A nanobody against phytanoyl-CoA dioxygenase

The target, phytanoyl-CoA dioxygenase: MEFPIFQVSLQHYSIRNWEEKKKPLLDKIPTGDYTDFMAYQRDLAVPPYLDELSDCVEEEIAHFQQSYPCPVVITNAWTETARQYDYHPVHQHGATGFSAILYLKFSPQCHEATKFYSPFNDPATGDLLEYQPFVKEGDLVIFPSYLLHEGPMNKSKEERTIVSFNIMGEDSFNAYNAGAQR

The starting nanobody: EVQLVESGGGLVQPGGSLRLSCAASGVKGGPIVMGWFRQAPGKGREFVATHFNVLLSSRTNYADSVKGRFTISRDNAGNSVYLQMNSLRAEDTAVYYCLFARLGPGPSPFFYGYWGQGTQVTVSS

The site spans target strands containing Val73, Thr75 and Asn76, a helical stretch bearing Glu170, Phe173 and Asn177, a second helical surface from Leu50 to Ile61, and the loop around Leu44. The nanobody meets it with its CDR loops and part of its framework. Each chain is numbered sequentially, without an antibody numbering scheme. All structures and effects on binding described here come from computation, not experiment. Each mutant is built on and compared with the current lead, initially the starting nanobody.

1. The CDR3 mutations R102I and G104E are predicted to weaken binding. In the lead, Arg102 rests against target Leu44 and hydrogen-bonds to its backbone, while Gly104 grazes target Thr75 and Asn76. Isoleucine cannot supply that side-chain bond, and glutamate may crowd the strand. The mutant has no reliable modelled pose, so these explanations remain tentative.

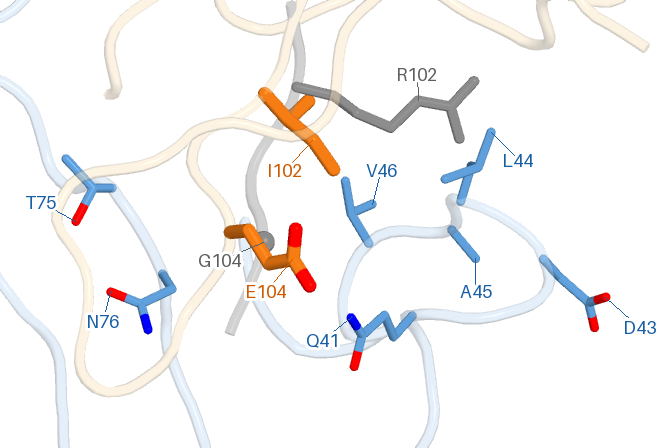
R102I and G104E laid onto the lead's pose near target Leu44, Thr75 and Asn76, with old side chains gray, new ones orange and target residues blue. Only one of the repeated predictions is pictured each time, with dashes for its possible hydrogen bonds; only those that persist from model to model count as bonds in the text.

2. Combining V33S in CDR1 with F52Y in CDR2 is disfavored by the calculation. Binder Val33 and Phe52 both lie against target Phe173, and Phe52 also meets target Val73 and Glu170. Each mutation brings a hydroxyl to a largely nonpolar contact, where it may shed water without finding a partner. The mutant cannot be placed with confidence.

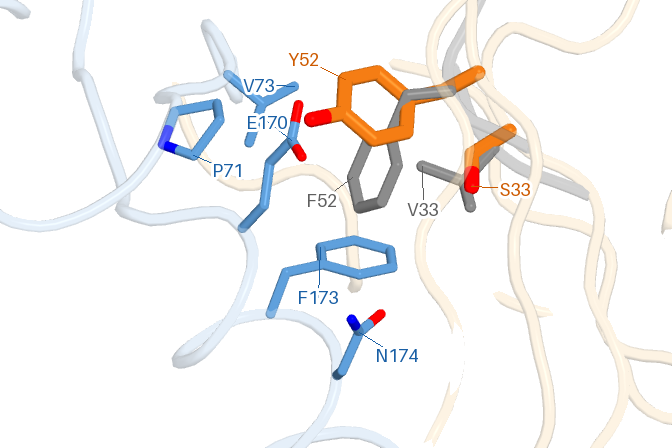
V33S and F52Y laid onto the lead's pose, with target Val73, Glu170 and Phe173.

3. S108M, Y112Q and Y114I, all in CDR3, leave predicted binding about the same, and the lead is kept. Both binder tyrosines lie against target Leu44, whereas their replacements make no lasting contact. The new Met108 only brushes target His93. The tyrosine contacts therefore appear dispensable.

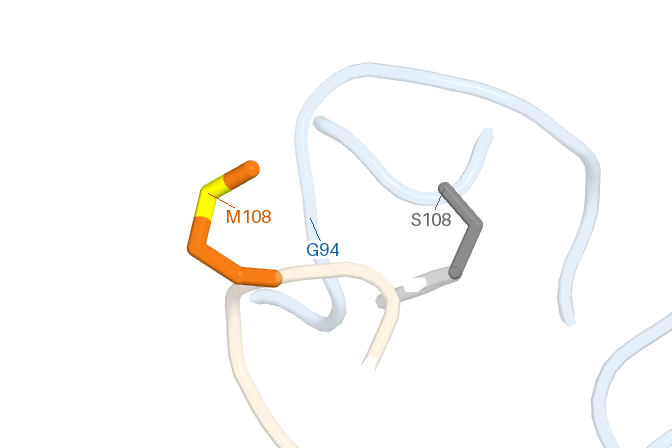
S108M near target Gly94, with the old binder laid onto the new pose.

4. The mutant carrying I32L in CDR1 and F52Y is predicted to bind worse, and its placement is uncertain. Binder Ile32 has no persistent target contact to lose. Suspicion thus falls on Tyr52, shared with mutant 2, whose hydroxyl may fit poorly among target Val73, Glu170 and Phe173. An indirect effect of Leu32 remains possible.

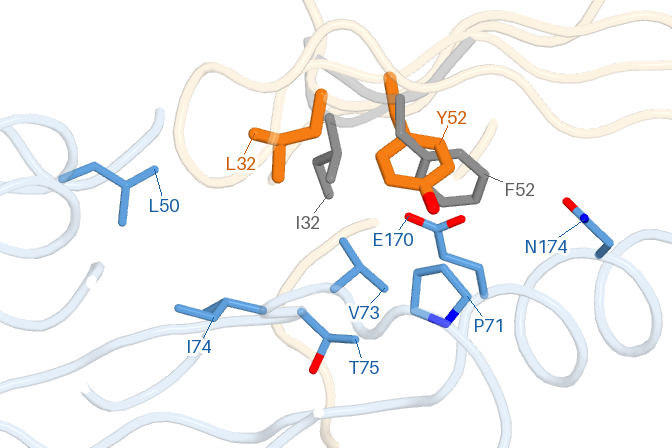
I32L and F52Y laid onto the lead's pose, with target Val73, Thr75 and Glu170.

5. F52L together with S108L is expected to reduce affinity. Binder Ser108 makes no stable contact and accepts methionine in mutant 3, which points toward position 52. Leucine is nonpolar but lacks the broad, flat face that Phe52 presents to target Val73 and Phe173. Shape may matter here, although no dependable pose emerges to support this.

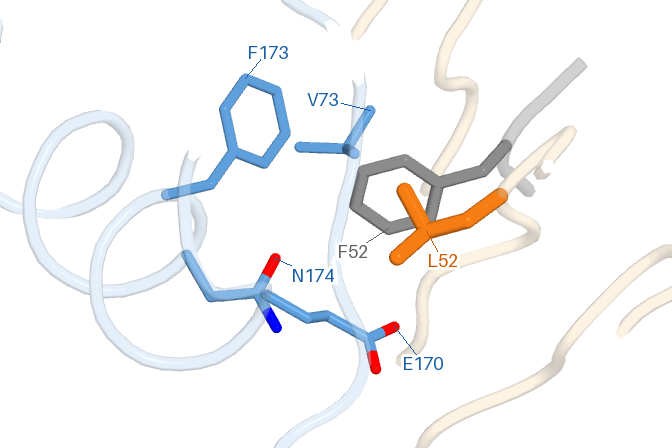
F52L with target Val73, Glu170, Phe173 and Asn174.

6. The calculation disfavors R59G in CDR2 paired with F111G in CDR3, and yields no convincing pose. In the lead, Arg59 lies on target Pro71, hydrogen-bonds to the backbone of Val72 and forms a salt bridge with Glu170. Binder Phe111 covers target Thr75, Met168 and Phe173. Glycine removes both side chains and adds flexibility, so either mutation could be responsible.

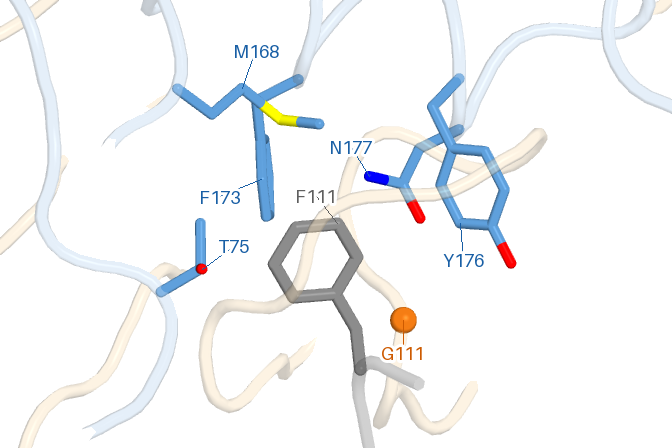
F111G laid onto the lead's pose, with target Thr75, Met168 and Phe173.

7. In CDR3, L99V with F111S is expected to hurt. Binder Leu99 reaches target Phe173 and Asn177, and binder Phe111 also leans on Phe173. A shorter valine and a small, polar serine probably leave that aromatic ring poorly covered, though the mutant's position is unresolved.

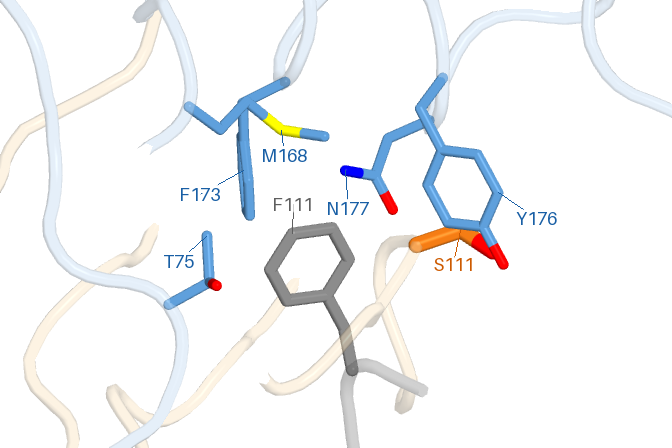
F111S laid onto the lead's pose, with target Thr75, Met168 and Phe173.

8. L56I in CDR2, with L99Q and P109A in CDR3, is predicted to be harmful. The lead's Leu56 touches target Glu58 and Ile61, while its Pro109 has no regular partner. Glutamine at 99 would put a polar amide beside target Phe173, a plausible cost. With simultaneous mutations and no trustworthy pose, the cause cannot be assigned.

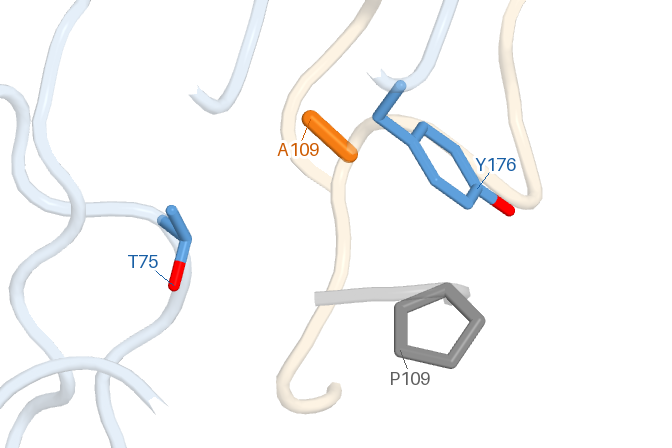
P109A laid onto the lead's pose, with target Thr75 and Tyr176.

9. P31V in CDR1 and P105A in CDR3 are expected to enhance affinity greatly, and this mutant becomes the current lead. Binder position 31 has no lasting contact before or after. Pro105 touches target Gln41, whereas Ala105 reaches Tyr40 as well. Binder Ile32 now meets target Thr75, and binder Phe110 gains a backbone hydrogen bond to Thr75 and contact with target His93. Binder Phe111 and Tyr114 release target Thr75 and Leu44, respectively. Removing the constraint of proline may let the loops settle more closely, but the two contributions cannot be separated.

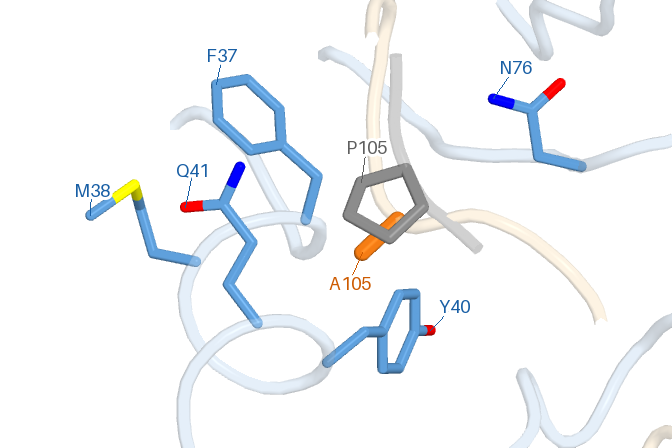
P105A with target Tyr40, Gln41 and Asn76.

10. With V54T in CDR2 and G104S and F110P in CDR3, the nanobody is predicted to bind better, and all three mutations are carried forward. Gly104 pairs backbone to backbone with target Thr75, and Ser104 extends this pairing to Ala77. Pro110 keeps the backbone bond to Thr75 but gives up the phenylalanine's contacts, including target His93 and Met168. Thr54 loses the valine's packing on target Val73. Binder Ile32 and Leu103 gain contacts, while the salt bridge from binder Arg59 to target Glu170 disappears. A better-ordered CDR3 backbone may outweigh the losses.

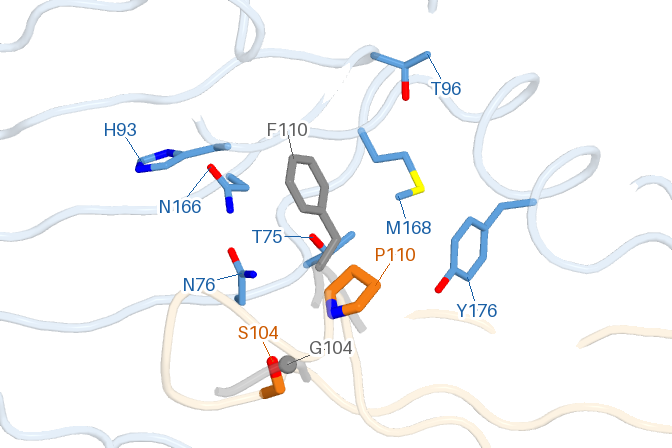
G104S and F110P with target Thr75, Asn76, His93 and Met168.

11. The CDR3 pair G106S and P109I is expected to lower affinity. Gly106 hydrogen-bonds through its backbone to target Asn76 and Ala77, but Ser106 retains only the Asn76 bond. Position 109 remains marginal to the interface. Binder Leu103 withdraws from target Pro47, Leu50 and Ile74, and recovery of the binder's Arg59 salt bridge does not compensate. The loop may need a backbone shape that glycine adopts most easily.

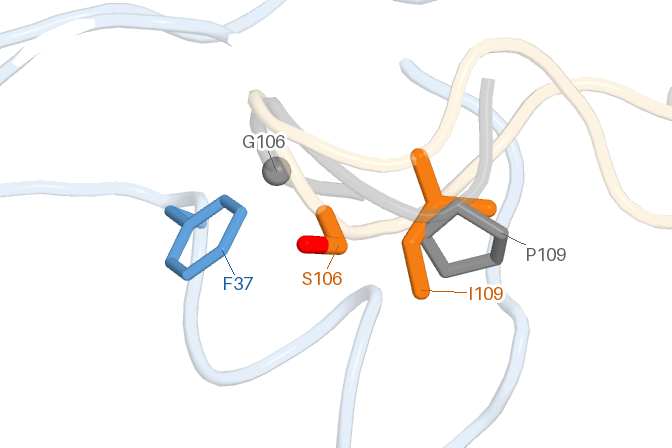
The G106S and P109I mutant near target Phe37, with the old binder laid onto the new pose.

12. S104T and Y112Q are predicted to be harmless but bring no gain, so the lead stands. Thr104 preserves the serine's backbone pairing with target Thr75 and Ala77, as suits an interaction that does not use the side chain. Gln112 loses the tyrosine's contact with target Leu44 and its hydrogen bond to the Ala45 backbone. As in mutant 3, this tyrosine seems to contribute little.

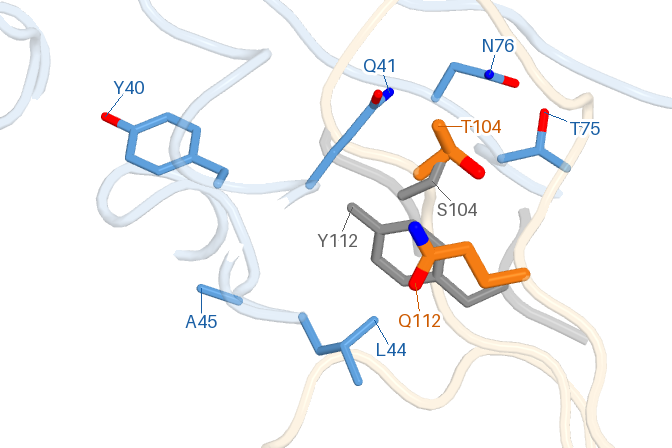
S104T and Y112Q with target Leu44, Ala45, Thr75 and Asn76.

13. V33I combined with R102H is strongly disfavored by the calculation. Ile33 adds target Thr75 to the valine's contact with Phe173. His102 keeps the arginine's bond to the backbone of target Leu44, adds one to Ala45 and lies against both residues. However, the whole pose shifts, separating binder Ile32, Thr50 and Leu103 from target Val73, Asn174 and Pro47, respectively. The new local contacts may come at the expense of overall fit.

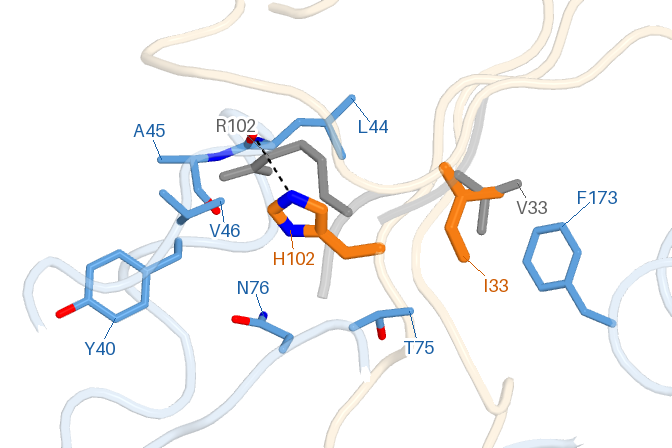
V33I and R102H near target Leu44, Ala45, Thr75 and Phe173, with the old binder laid onto the new pose.

14. V33A and L56G are expected to help, and the mutant takes over as the current lead. Ala33 still touches target Phe173, which binder Thr50 now reaches too. Leu56 rests on target Ala62 in the preceding lead, whereas Gly56 forms a backbone hydrogen bond to target Glu58. Binder Leu55 trades packing on target Ser54 for a backbone bond, and binder Thr54 reaches target Leu50. Smaller side chains plausibly let CDR2 sit closer to the helix.

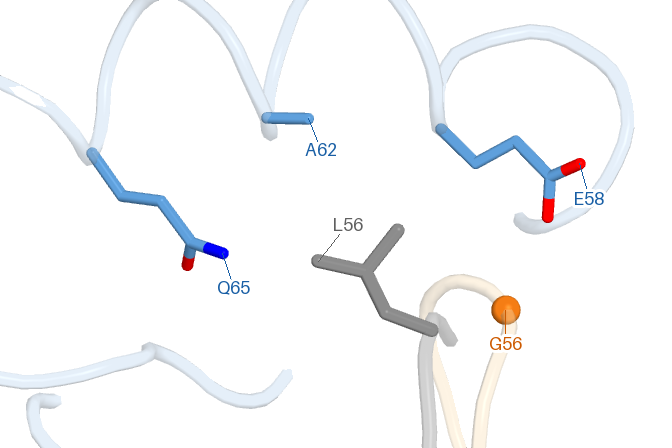
L56G with target Glu58, Ala62 and Gln65.

15. The mutant bearing A105G and Y112E is predicted to bind worse. Ala105 nestles against target Tyr40 and Pro47 and bonds through its backbone to Gln41, while Gly105 only skims the surface. Glu112 abandons the tyrosine's contacts with target Leu44 and Val46, and the backbone bonds from binder Leu55 and Gly56 also vanish. Since glutamine is tolerated at 112, the lost alanine methyl or the added charge is the likelier cause.

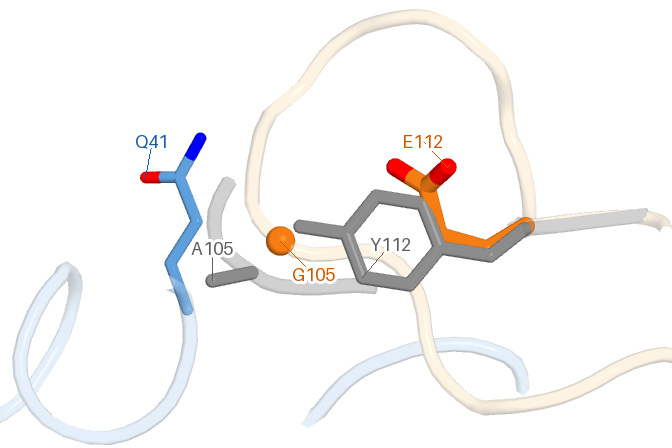
The A105G and Y112E mutant near target Gln41, with the old binder laid onto the new pose.

16. T54N, R102L and L103A make little difference to predicted affinity and are not retained. Asn54 keeps the threonine's hydrogen bond to the backbone of target Ile74, though it loses Leu50 and Val73. Leu102 touches target Val46 as the arginine does. Ala103 still meets target Pro47 and Leu50, but no longer Asn76 and Ala77. The contacts that survive seem sufficient, and a positive charge at 102 appears unnecessary.

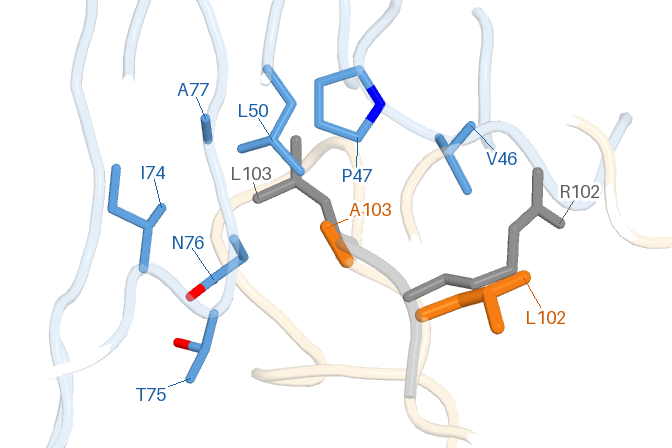
R102L and L103A with target Val46, Pro47, Leu50 and Asn76.

17. L55Y in CDR2 with G106I in CDR3 is expected to reduce affinity sharply. Leu55 fits among target Glu58, Ile61, Val72, Val73 and Ile74. Tyr55 retains Ile61 and Ile74 and leans on target Ser54, but loses the backbone bond to it. Ile106 keeps the glycine's bond to target Asn76 and adds contact with target Phe37 and Met38, while binder Arg59 loses its bond to target Val72. The tyrosine may be too large, and position 106 may again prefer glycine.

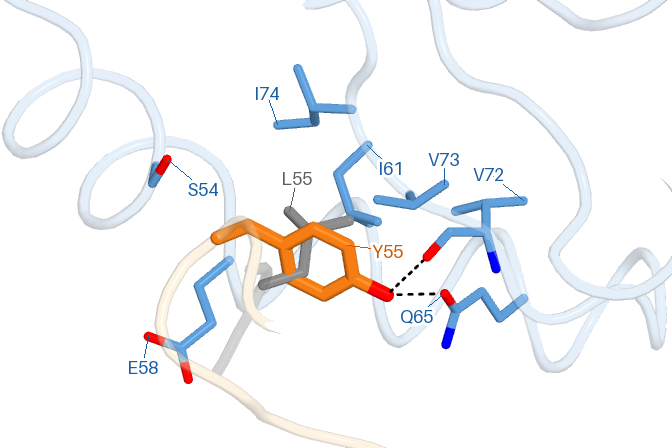
L55Y with target Ser54, Glu58, Ile61, Val72 and Ile74.

18. Together, F52N and F111L are predicted to be very harmful, leaving no credible pose. In the lead, Phe52 lies on target Val73, Glu170 and Phe173, and Phe111 spans target Thr75, Phe173, Tyr176 and Asn177. Both aromatic partners of Phe173 are removed at once, and neither an amide nor a leucine is likely to reproduce their broad packing.

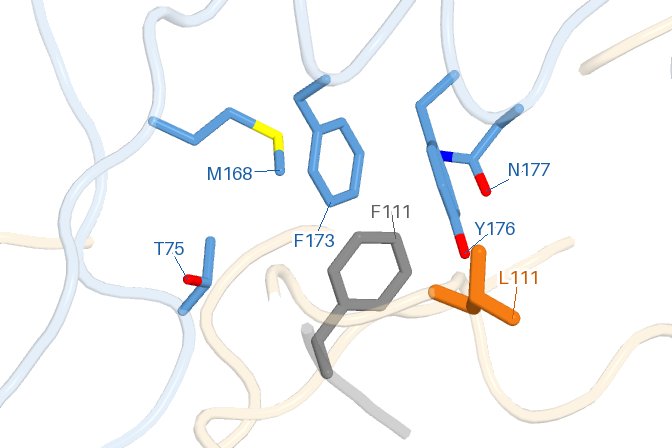
F111L laid onto the lead's pose, with target Thr75, Phe173, Tyr176 and Asn177.

The best design overall is mutant 14, which carries P31V, V33A, V54T, L56G, G104S, P105A and F110P. It is predicted to bind far better than the starting nanobody, and its interface is modelled with confidence.

Its sequence: EVQLVESGGGLVQPGGSLRLSCAASGVKGGVIAMGWFRQAPGKGREFVATHFNTLGSSRTNYADSVKGRFTISRDNAGNSVYLQMNSLRAEDTAVYYCLFARLSAGPSPPFYGYWGQGTQVTVSS

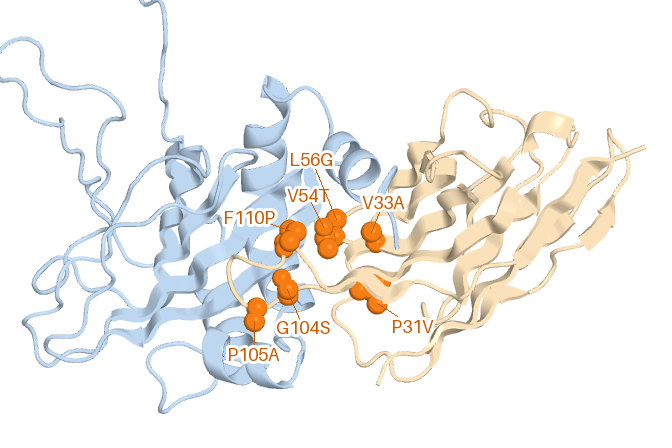
The whole final complex, with the target pale blue, the binder pale orange and side chains that differ from the start shown as orange spheres.

The predictions favor a nonpolar cluster around target Phe173, with phenylalanine at binder positions 52 and 111, leucine at 99 and a small side chain such as alanine at 33. Every mutant that alters 52, 99 or 111 is predicted to bind worse, although none changes one of them alone. Beside this cluster, binder Thr50, Arg59 and Asn61 supply polar partners for target Glu170 and Asn174.

Along target Thr75 to Ala77, the calculation favors backbone hydrogen bonds from CDR3, with serine or threonine at 104, alanine at 105, glycine at 106 and proline at 110. Against the helix bearing target Ser54 and Glu58, it favors binder Leu55 followed by Gly56. Binder positions 54, 103, 108, 112 and 114 appear more permissive, and 102 accepts leucine as well as arginine.

The changes to avoid, on these predictions, are those that remove or add polarity to the aromatic rings around target Phe173, enlarge binder positions 33, 55 or 106, or strip the methyl group from binder Ala105. Because mutations are tested in combination, each preference remains an inference.